Side-chain substitutions in a minibinder against NADH ubiquinone oxidoreductase

The starting design is a 64-residue, three-helix minibinder modelled against NADH ubiquinone oxidoreductase from a Paracoccaceae bacterium. The structures and binding outcomes described here are all predictions, with no experimental measurements behind them.

Target sequence, possibly one domain of the protein: MIKNITSRLGLIIIMVLFSSSTLNGDELILENFDKGSENRWDFFSDQVMGGISTGKLYFQKEDELNFINLVGDVSTENQGGFIQARSKLTETIKKDIEGIVINAKGNNTTYYIHLRTTGTLLPWQYYQAEFSVTSNWQEIKIPLISFKRSGNFLRKKVKPASITSIGLVAYGRNHKANLSVASIRFY

Starting binder sequence: MSDEGLSEEEREQIMEMFEELKKNPDSEKSKRFKALLEKYEGTPYPSIEKGQKMFVEELAEILK

Predicted structure:
């Protein structure tokens, strides 16, 4: 349940889901939440820094869609204010891409995608883009150019081949999180 | 987007540990530094100030 062996060894394996490469024209499937996805995603919260936000990941199926569900209560108490689901890529993205497409729904509020790269060496370094969900499944395109760096020492633009992890993040205010994502693809 | 809230001394300590990690990746200091990086990975704003403070305090313990 705790990812004990990978974290203790410090081994970094970046995996691109080759079995889910381009099924619809120029898109690459990063994640479709099929078998094994619960081993590719970890929950992370502000509790590591003394925050009190709570949450959990559920791996579910609805009709023909497999999806991850990030549920929780985000609290800014104790200078916290986040929960997230995070997946490390084990292989380099070798194809030129322009952005990310997610199929998502939730509780009608704003969430964030975090990208970390070979250049985001410090824990607070990342690239961030926001997106909003409704109660219905929607495909949401998020261009790479729309990602903003967390600090000025990072490259302004995300290079696809440099991406090492993706995060689904709820943060920034007191709120309930309820985000479902059925696919993450590159286009 | 805020700049880093780190002092020059804290930045030097961070760079020292990245050099240690590069030079001696299997040393005890390097193992502890990798674990520290993973512990705080993905701390977004506005939580960053407290996360940075806790990170640099733990880093100072590694360097003692």

The binder's loop from Glu41 to Pro44 lies against the target's strands. Together with binder Tyr45, it uses its backbone to hydrogen-bond to target Gln84, Arg86, Pro123 and Tyr126. Binder Ile14, Phe18, Leu37, Ile48 and Phe55 gather around a hydrophobic target loop, Leu121 to Trp124, while Ser47, Lys50 and Met54 of the third helix meet target Met49. Each round is compared with the parent, the best design up to that point.

Round 1 introduces Pro44Val and Gly51Leu, upon which the complex is predicted to form more readily. Val44 keeps the proline's contacts with target Phe82, His114 and Tyr171, and binder Tyr45 takes over the packing against target Tyr126. In the third helix, Gly51 only grazes target Met49, whereas leucine reaches target Pro123 and Trp124. Both new side chains plausibly suit these largely nonpolar surfaces, but the round cannot separate their contributions. Both are carried forward.

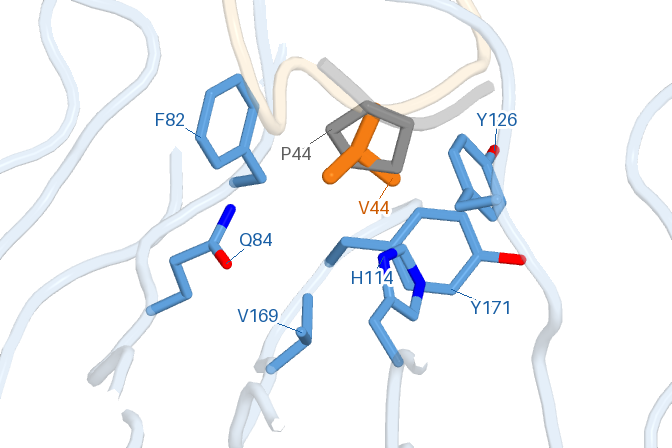
Pro44Val near target Phe82, His114, Tyr126 and Tyr171, with the old side chain gray, the new one orange and target residues blue. Throughout, dashed lines are the polar contacts of just the one model drawn; the discussion ignores those that don't recur across predictions.

In round 2, the Glu8Lys and Ser47Ala variant is a weaker predicted binder than the parent. Position 8, in the first helix, has no stable target contact with either charge. Ser47 rests against target Gln79 and hydrogen-bonds to its backbone; alanine lacks the hydroxyl and lies against target Met49 instead. Binder Leu6 also leaves target Trp124, and binder Tyr45 stops packing against target Tyr126. Any of these losses could contribute, and neither substitution is kept.

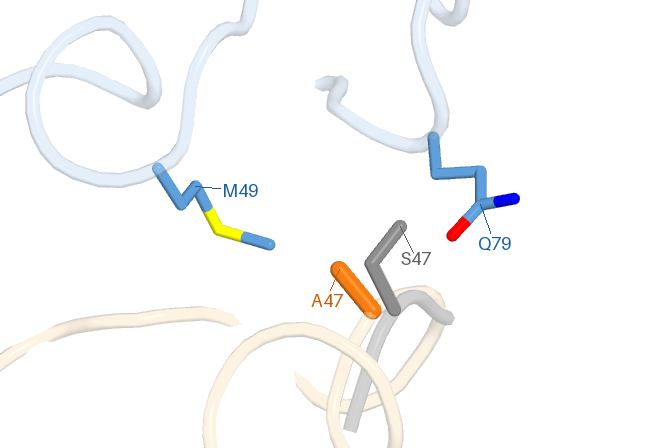
Ser47Ala beside target Met49 and Gln79, with the old binder laid onto the new pose.

Round 3 pairs Met15Ala with Ser47Ala, and with both present the binder's hold is expected to loosen. Neither side chain at position 15 engages the target steadily, although shortening it could affect how the first helix packs within the binder. Ala47 again gives up the hydrogen bond and only brushes target Met49 and Gln79, and binder Leu6 again separates from target Trp124. The cost cannot be assigned to either substitution, and the parent stands.

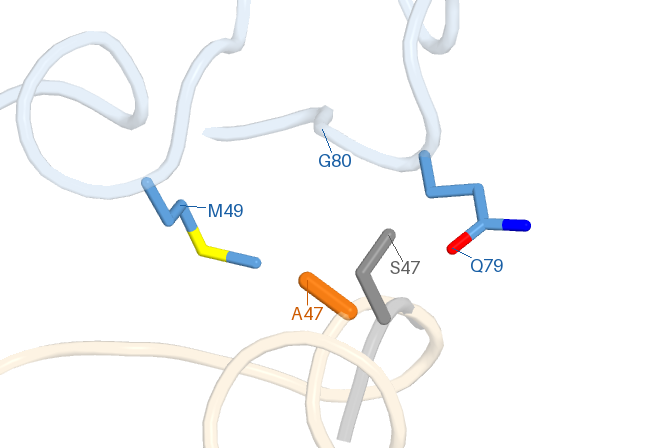
Ser47Ala near target Met49, Gln79 and Gly80, with the old binder superimposed on the new pose.

Carrying Glu4Pro in round 4, the binder is predicted to attach about as firmly as the parent. Glu4, in the N-terminal loop, lies against target Phe153, while proline finds no lasting partner. This peripheral contact appears to be worth little, and the substitution is not adopted.

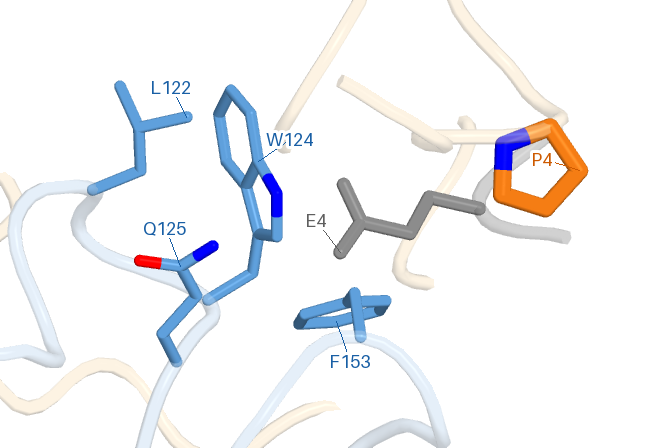
Glu4Pro with target Leu122, Trp124, Gln125 and Phe153.

For Asp26Asn, Ser47Ala and Leu51Ala in round 5, the prediction is improved binding. Loop position 26 makes no steady target contact in either form. Ala47 trades the hydrogen bond to target Gln79 for nonpolar contact with target Met49 and Phe82. Ala51 gives up the leucine's packing and only skims target Met49 and Trp124. Meanwhile, target Pro123 regains its contact with binder Leu37 and its backbone hydrogen bond with binder Gly42, both lost in round 1. Smaller side chains may let the binder seat more closely, and since Ser47Ala also appears in two weaker variants, its value may depend on its neighbours. All three substitutions enter the parent.

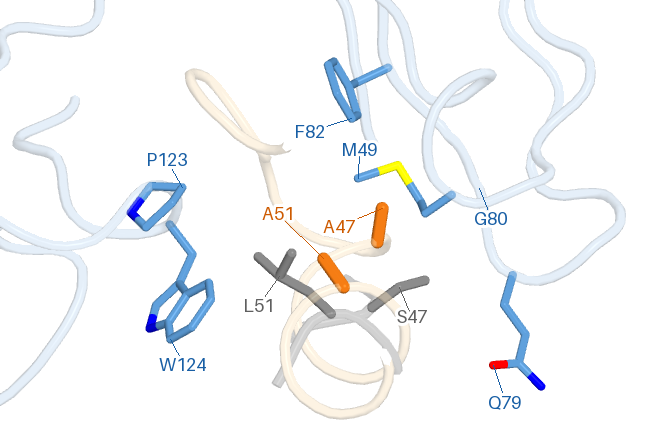
Ser47Ala and Leu51Ala among target Met49, Gln79, Phe82, Pro123 and Trp124.

In round 6, Leu37Asp and Phe55Leu seem to hurt predicted binding severely. In the parent, Leu37 of the second helix and Phe55 of the third both cover target Pro123, and Phe55 also meets target Trp124. The variant cannot be placed reliably, so its contacts are unknown. Adding a charge and removing an aromatic ring probably make a poor match for this hydrophobic loop. The pair is dropped.

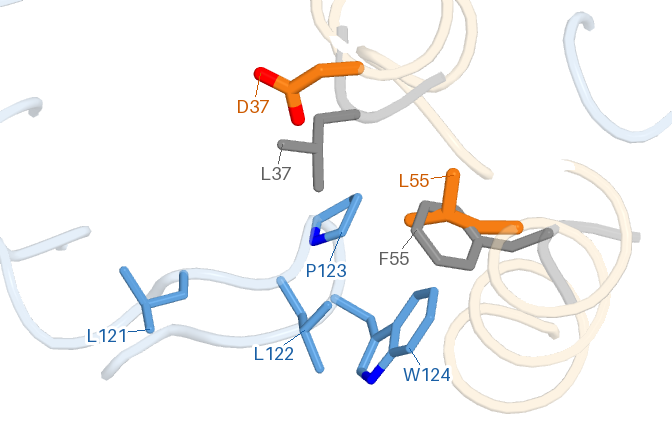
Leu37Asp and Phe55Leu around target Leu121 to Trp124, with the variant laid onto the earlier design's pose.

Upon Thr43Leu in round 7, the modelled complex forms far less readily. Thr43, in the interface loop, contacts target Met49 and Trp124 and shares a backbone hydrogen bond with target Pro123. Leucine adds packing against target Phe82 and Pro123, and its backbone bonds to target Arg116, but binder positions 42 and 43 both lose their backbone bonds to Pro123. The larger side chain may push the loop out of register, at a cost that extra packing does not repay. Thr43 stays.

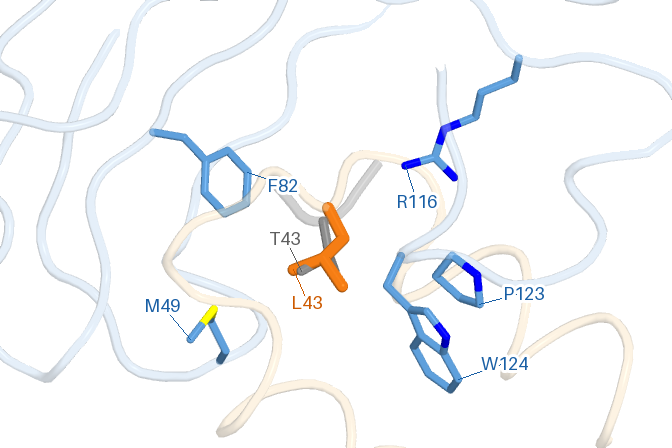
Thr43Leu among target Met49, Phe82, Arg116, Pro123 and Trp124.

The Ala51Val variant of round 8 is essentially no different from the parent in computed binding. Valine turns the alanine's glancing contacts with target Met49 and Trp124 into fuller packing, while binder Tyr40 shifts from target Met49 to Val48. The position evidently has room for a small branched side chain but gains little from it, and alanine remains.

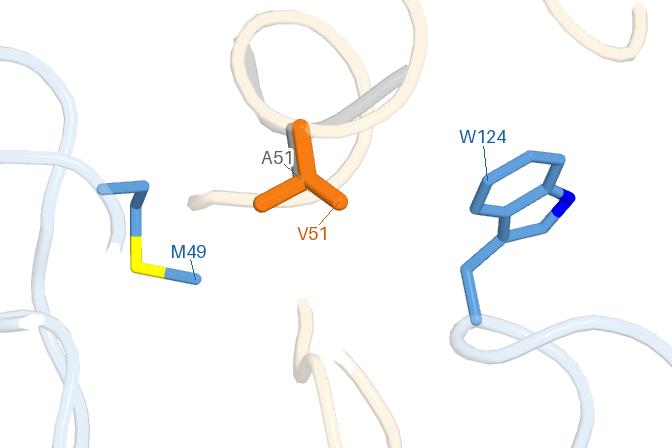
Ala51Val beside target Met49 and Trp124.

With Gln52Tyr and Met54Glu present in round 9, the binder's hold is predicted to loosen greatly. Both sit in the third helix. Tyr52 lies against target Trp124 as the glutamine does, but Glu54 hardly reaches target Met49, against which Met54 packs. Binder Phe18 also loses target Leu122, and binder Thr43 loses its backbone bond to target Pro123. A carboxylate is a poor partner for methionine, which may explain part of the decline, though the tyrosine could also contribute. Neither is retained.

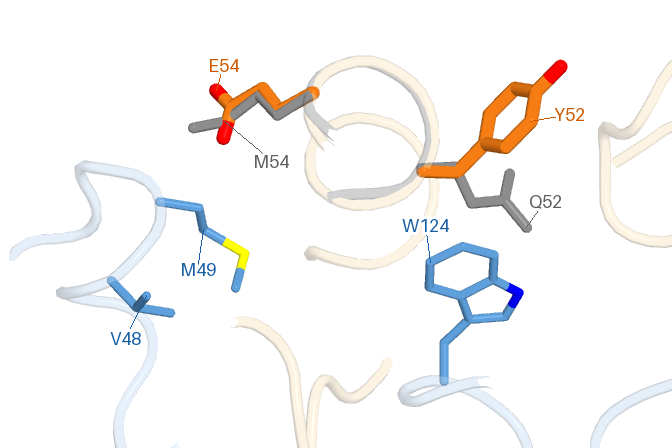
Gln52Tyr and Met54Glu with target Val48, Met49 and Trp124.

Carrying the reversion Val44Pro in round 10, the binder is expected to attach much less firmly. In this parent, Val44 contacts target Phe82, His114, Val169 and Tyr171. Proline misses Val169, and the adjacent binder Thr43 loses both its backbone bond to target Pro123 and its contact with target Trp124. Valine probably fills the site better, while the proline ring may restrict the loop's shape. This single substitution shows that Val44 matters in its own right in the current design, and valine stays.

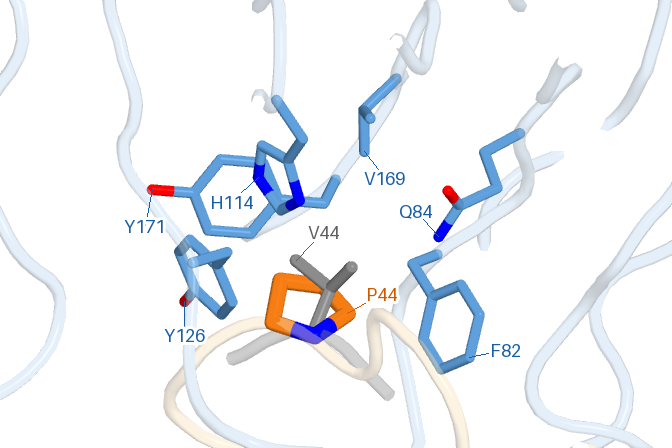
Val44Pro near target Phe82, His114, Val169 and Tyr171.

For Asp3Trp, Lys39Phe and Ile48Trp in round 11, the computed result is greatly weakened binding. In the parent, Asp3 near the N-terminus touches target Phe153, Lys39 touches target Val48, and Ile48 of the third helix fits against target Trp124 and Tyr126. No trustworthy pose emerges for the variant. Crowding by the large aromatic side chains is possible, but there are no contacts to confirm it, and all three are discarded.

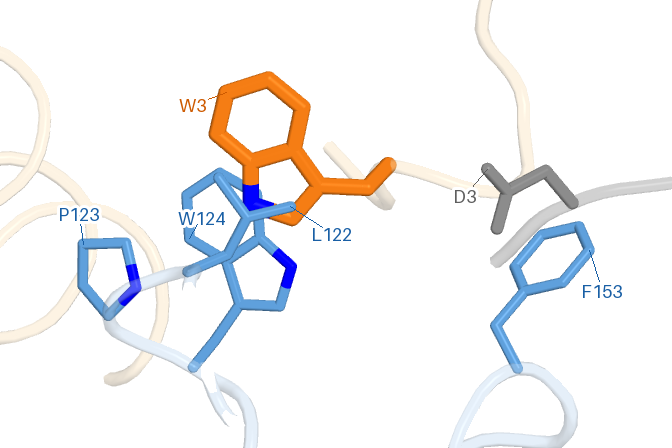
Asp3Trp near target Trp124 and Phe153, with the variant placed on the earlier design's pose.

In round 12, Ile14Val, Lys50Met and Gln52Met appear to do considerable harm to modelled binding. The shorter Val14, in the first helix, nearly loses the isoleucine's contact with target Leu122, while Met52 preserves the contact with target Trp124. Met50 still lies against target Gln79 but loses the lysine's packing with target Met49 and its hydrogen bonds to the backbone of Met49 and Asn78. Removing that hydrogen-bond donor is a plausible cause, although it is not tested alone. The parent is unchanged.

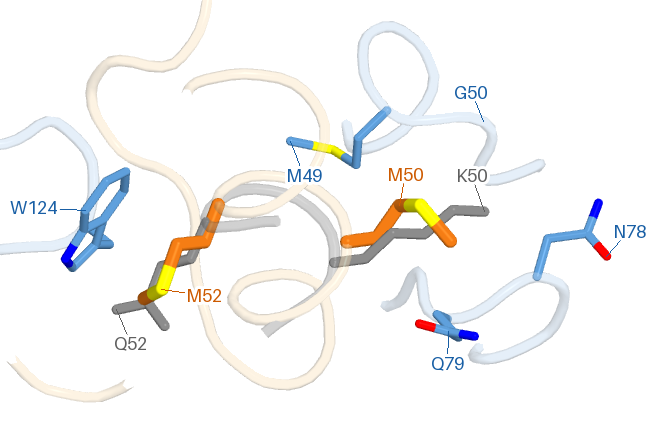
Lys50Met and Gln52Met with target Met49, Asn78, Gln79 and Trp124.

Upon Lys50Asn in round 13, the complex is predicted to form more readily. Asparagine keeps the hydrogen bonds to the backbone of target Met49 and Asn78, and bonds to the backbone of target Gln79 where lysine only packs against that residue. Binder Tyr40 gains contact with target Val48, as does binder Ala51 with target Met49. A short neutral amide may satisfy these backbone groups at a lower cost in flexibility and desolvation than lysine. Asn50 is carried forward.

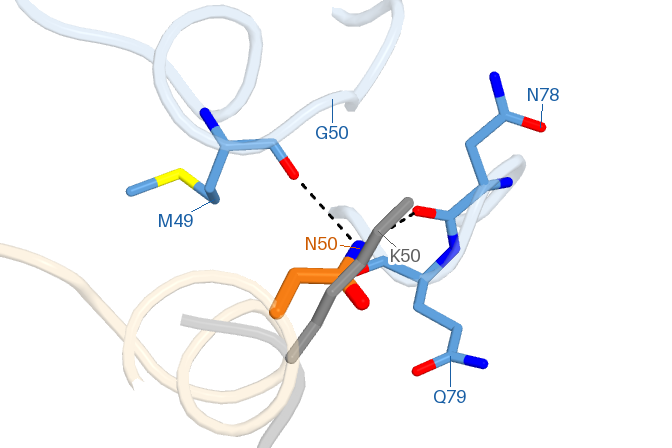
Lys50Asn beside target Met49, Gly50, Asn78 and Gln79.

The Met1Asn and Glu4Pro variant of round 14 is a stronger predicted binder than the parent. Asn1 lightly touches target Phe153, whereas Met1 has no steady partner, and position 4 has none before or after. Binder Glu41 loses a salt bridge to target Lys88. These contacts do not explain the gain. Glu4Pro alone is neutral in round 4, but on a different parent, so the credit stays with the pair and both are kept.

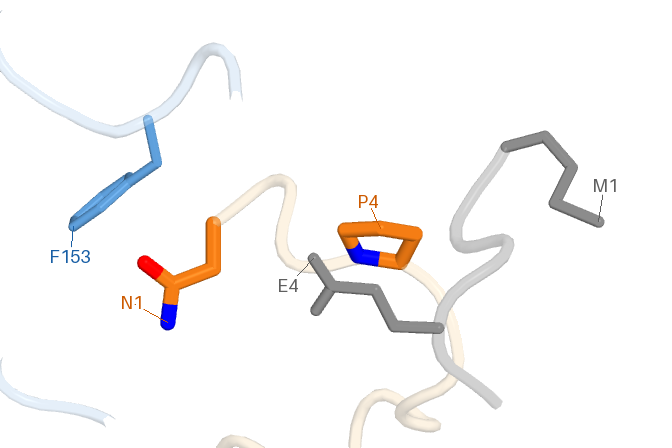
Met1Asn and Glu4Pro with target Phe153, the old binder laid onto the new pose.

When Ala47Leu is present, in round 15, the binder's computed hold loosens sharply. Alanine contacts target Met49 and Phe82, and leucine extends to target Asp46, Gln79 and Gly80 as well. However, binder Gly42 and Thr43 lose their backbone bonds to target Pro123, and binder Tyr40 leaves target Val48. As at position 43, added bulk seems to lever the loop out of place. Ala47 is retained.

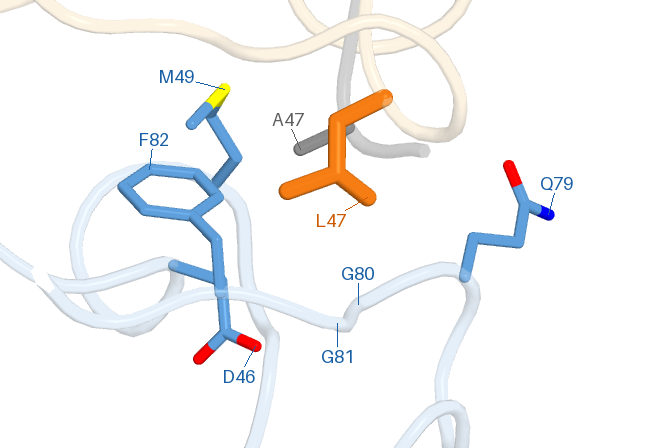
Ala47Leu among target Asp46, Met49, Gln79, Gly80 and Phe82.

Carrying Gly42Ala, Glu49His and Asn50Asp in round 16, the binder is predicted to attach far less firmly. In the parent, the Gly42 backbone bonds to target Gln84 and Pro123, Glu49 grazes target Gln79, and Asn50 bonds to the backbone of target Met49 and Asn78. The variant's placement is too uncertain to yield contacts. A methyl group may crowd the loop, and aspartate cannot donate the amide's hydrogen bonds, but neither explanation is tested separately. None of the three is adopted.

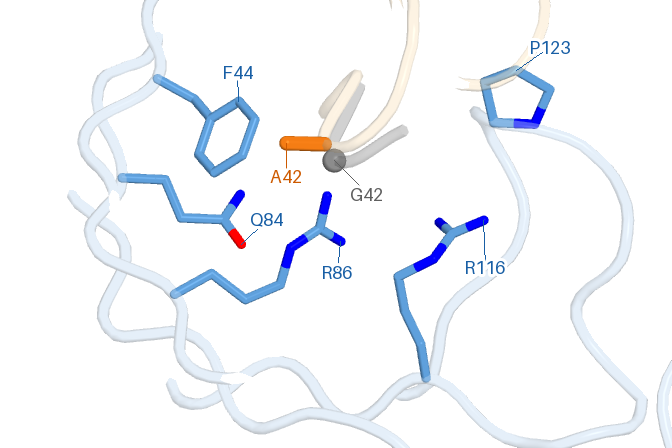
Gly42Ala with target Phe44, Gln84, Arg86, Arg116 and Pro123.

The best design overall is that of round 14, which differs from the start by Met1Asn, Glu4Pro, Asp26Asn, Pro44Val, Ser47Ala, Lys50Asn and Gly51Ala. Its predicted binding is far better than that of the starting design, and its interface is modelled with confidence.

Final binder sequence: NSDPGLSEEEREQIMEMFEELKKNPNSEKSKRFKALLEKYEGTVYPAIENAQKMFVEELAEILK

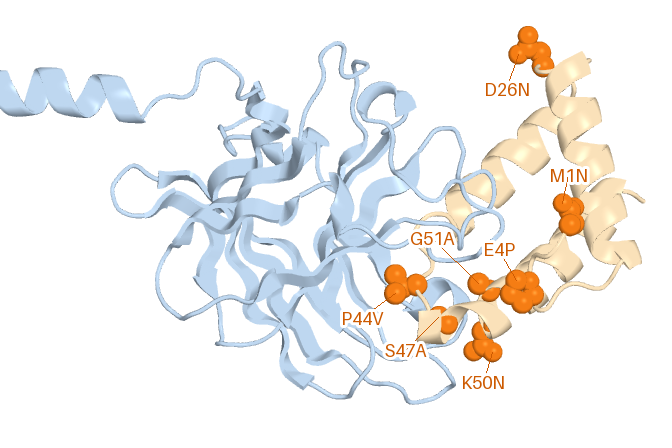
The final complex, with the target pale blue, the binder pale orange and side chains that differ from the start as orange spheres.

Against this target, the predictions favor a binder whose backbone from position 41 to 45 hydrogen-bonds to target Gln84, Arg86, Arg116, Pro123 and Tyr126. The preferred arrangement keeps Gly42 and Thr43 and places valine at 44, against target Phe82, His114, Val169 and Tyr171. In the third helix, it has a small residue at 47, alanine or valine at 51, and a hydrogen-bond donor at 50, with asparagine the best of those tried. Hydrophobic binder residues Phe18, Leu37, Ile48 and Phe55 cover the target loop from Leu121 to Trp124, and binder Met54 covers target Met49, although none of these is tested alone.

The predictions disfavor leucine at binder positions 43 and 47 and proline at 44, each of which costs backbone bonding to target Pro123. Less directly, the combined substitutions argue against acidic residues at 37, 50 and 54 and against adding several large aromatics at once. Where extra side-chain packing comes at the expense of the loop's backbone hydrogen bonds, the predictions generally favor keeping the bonds.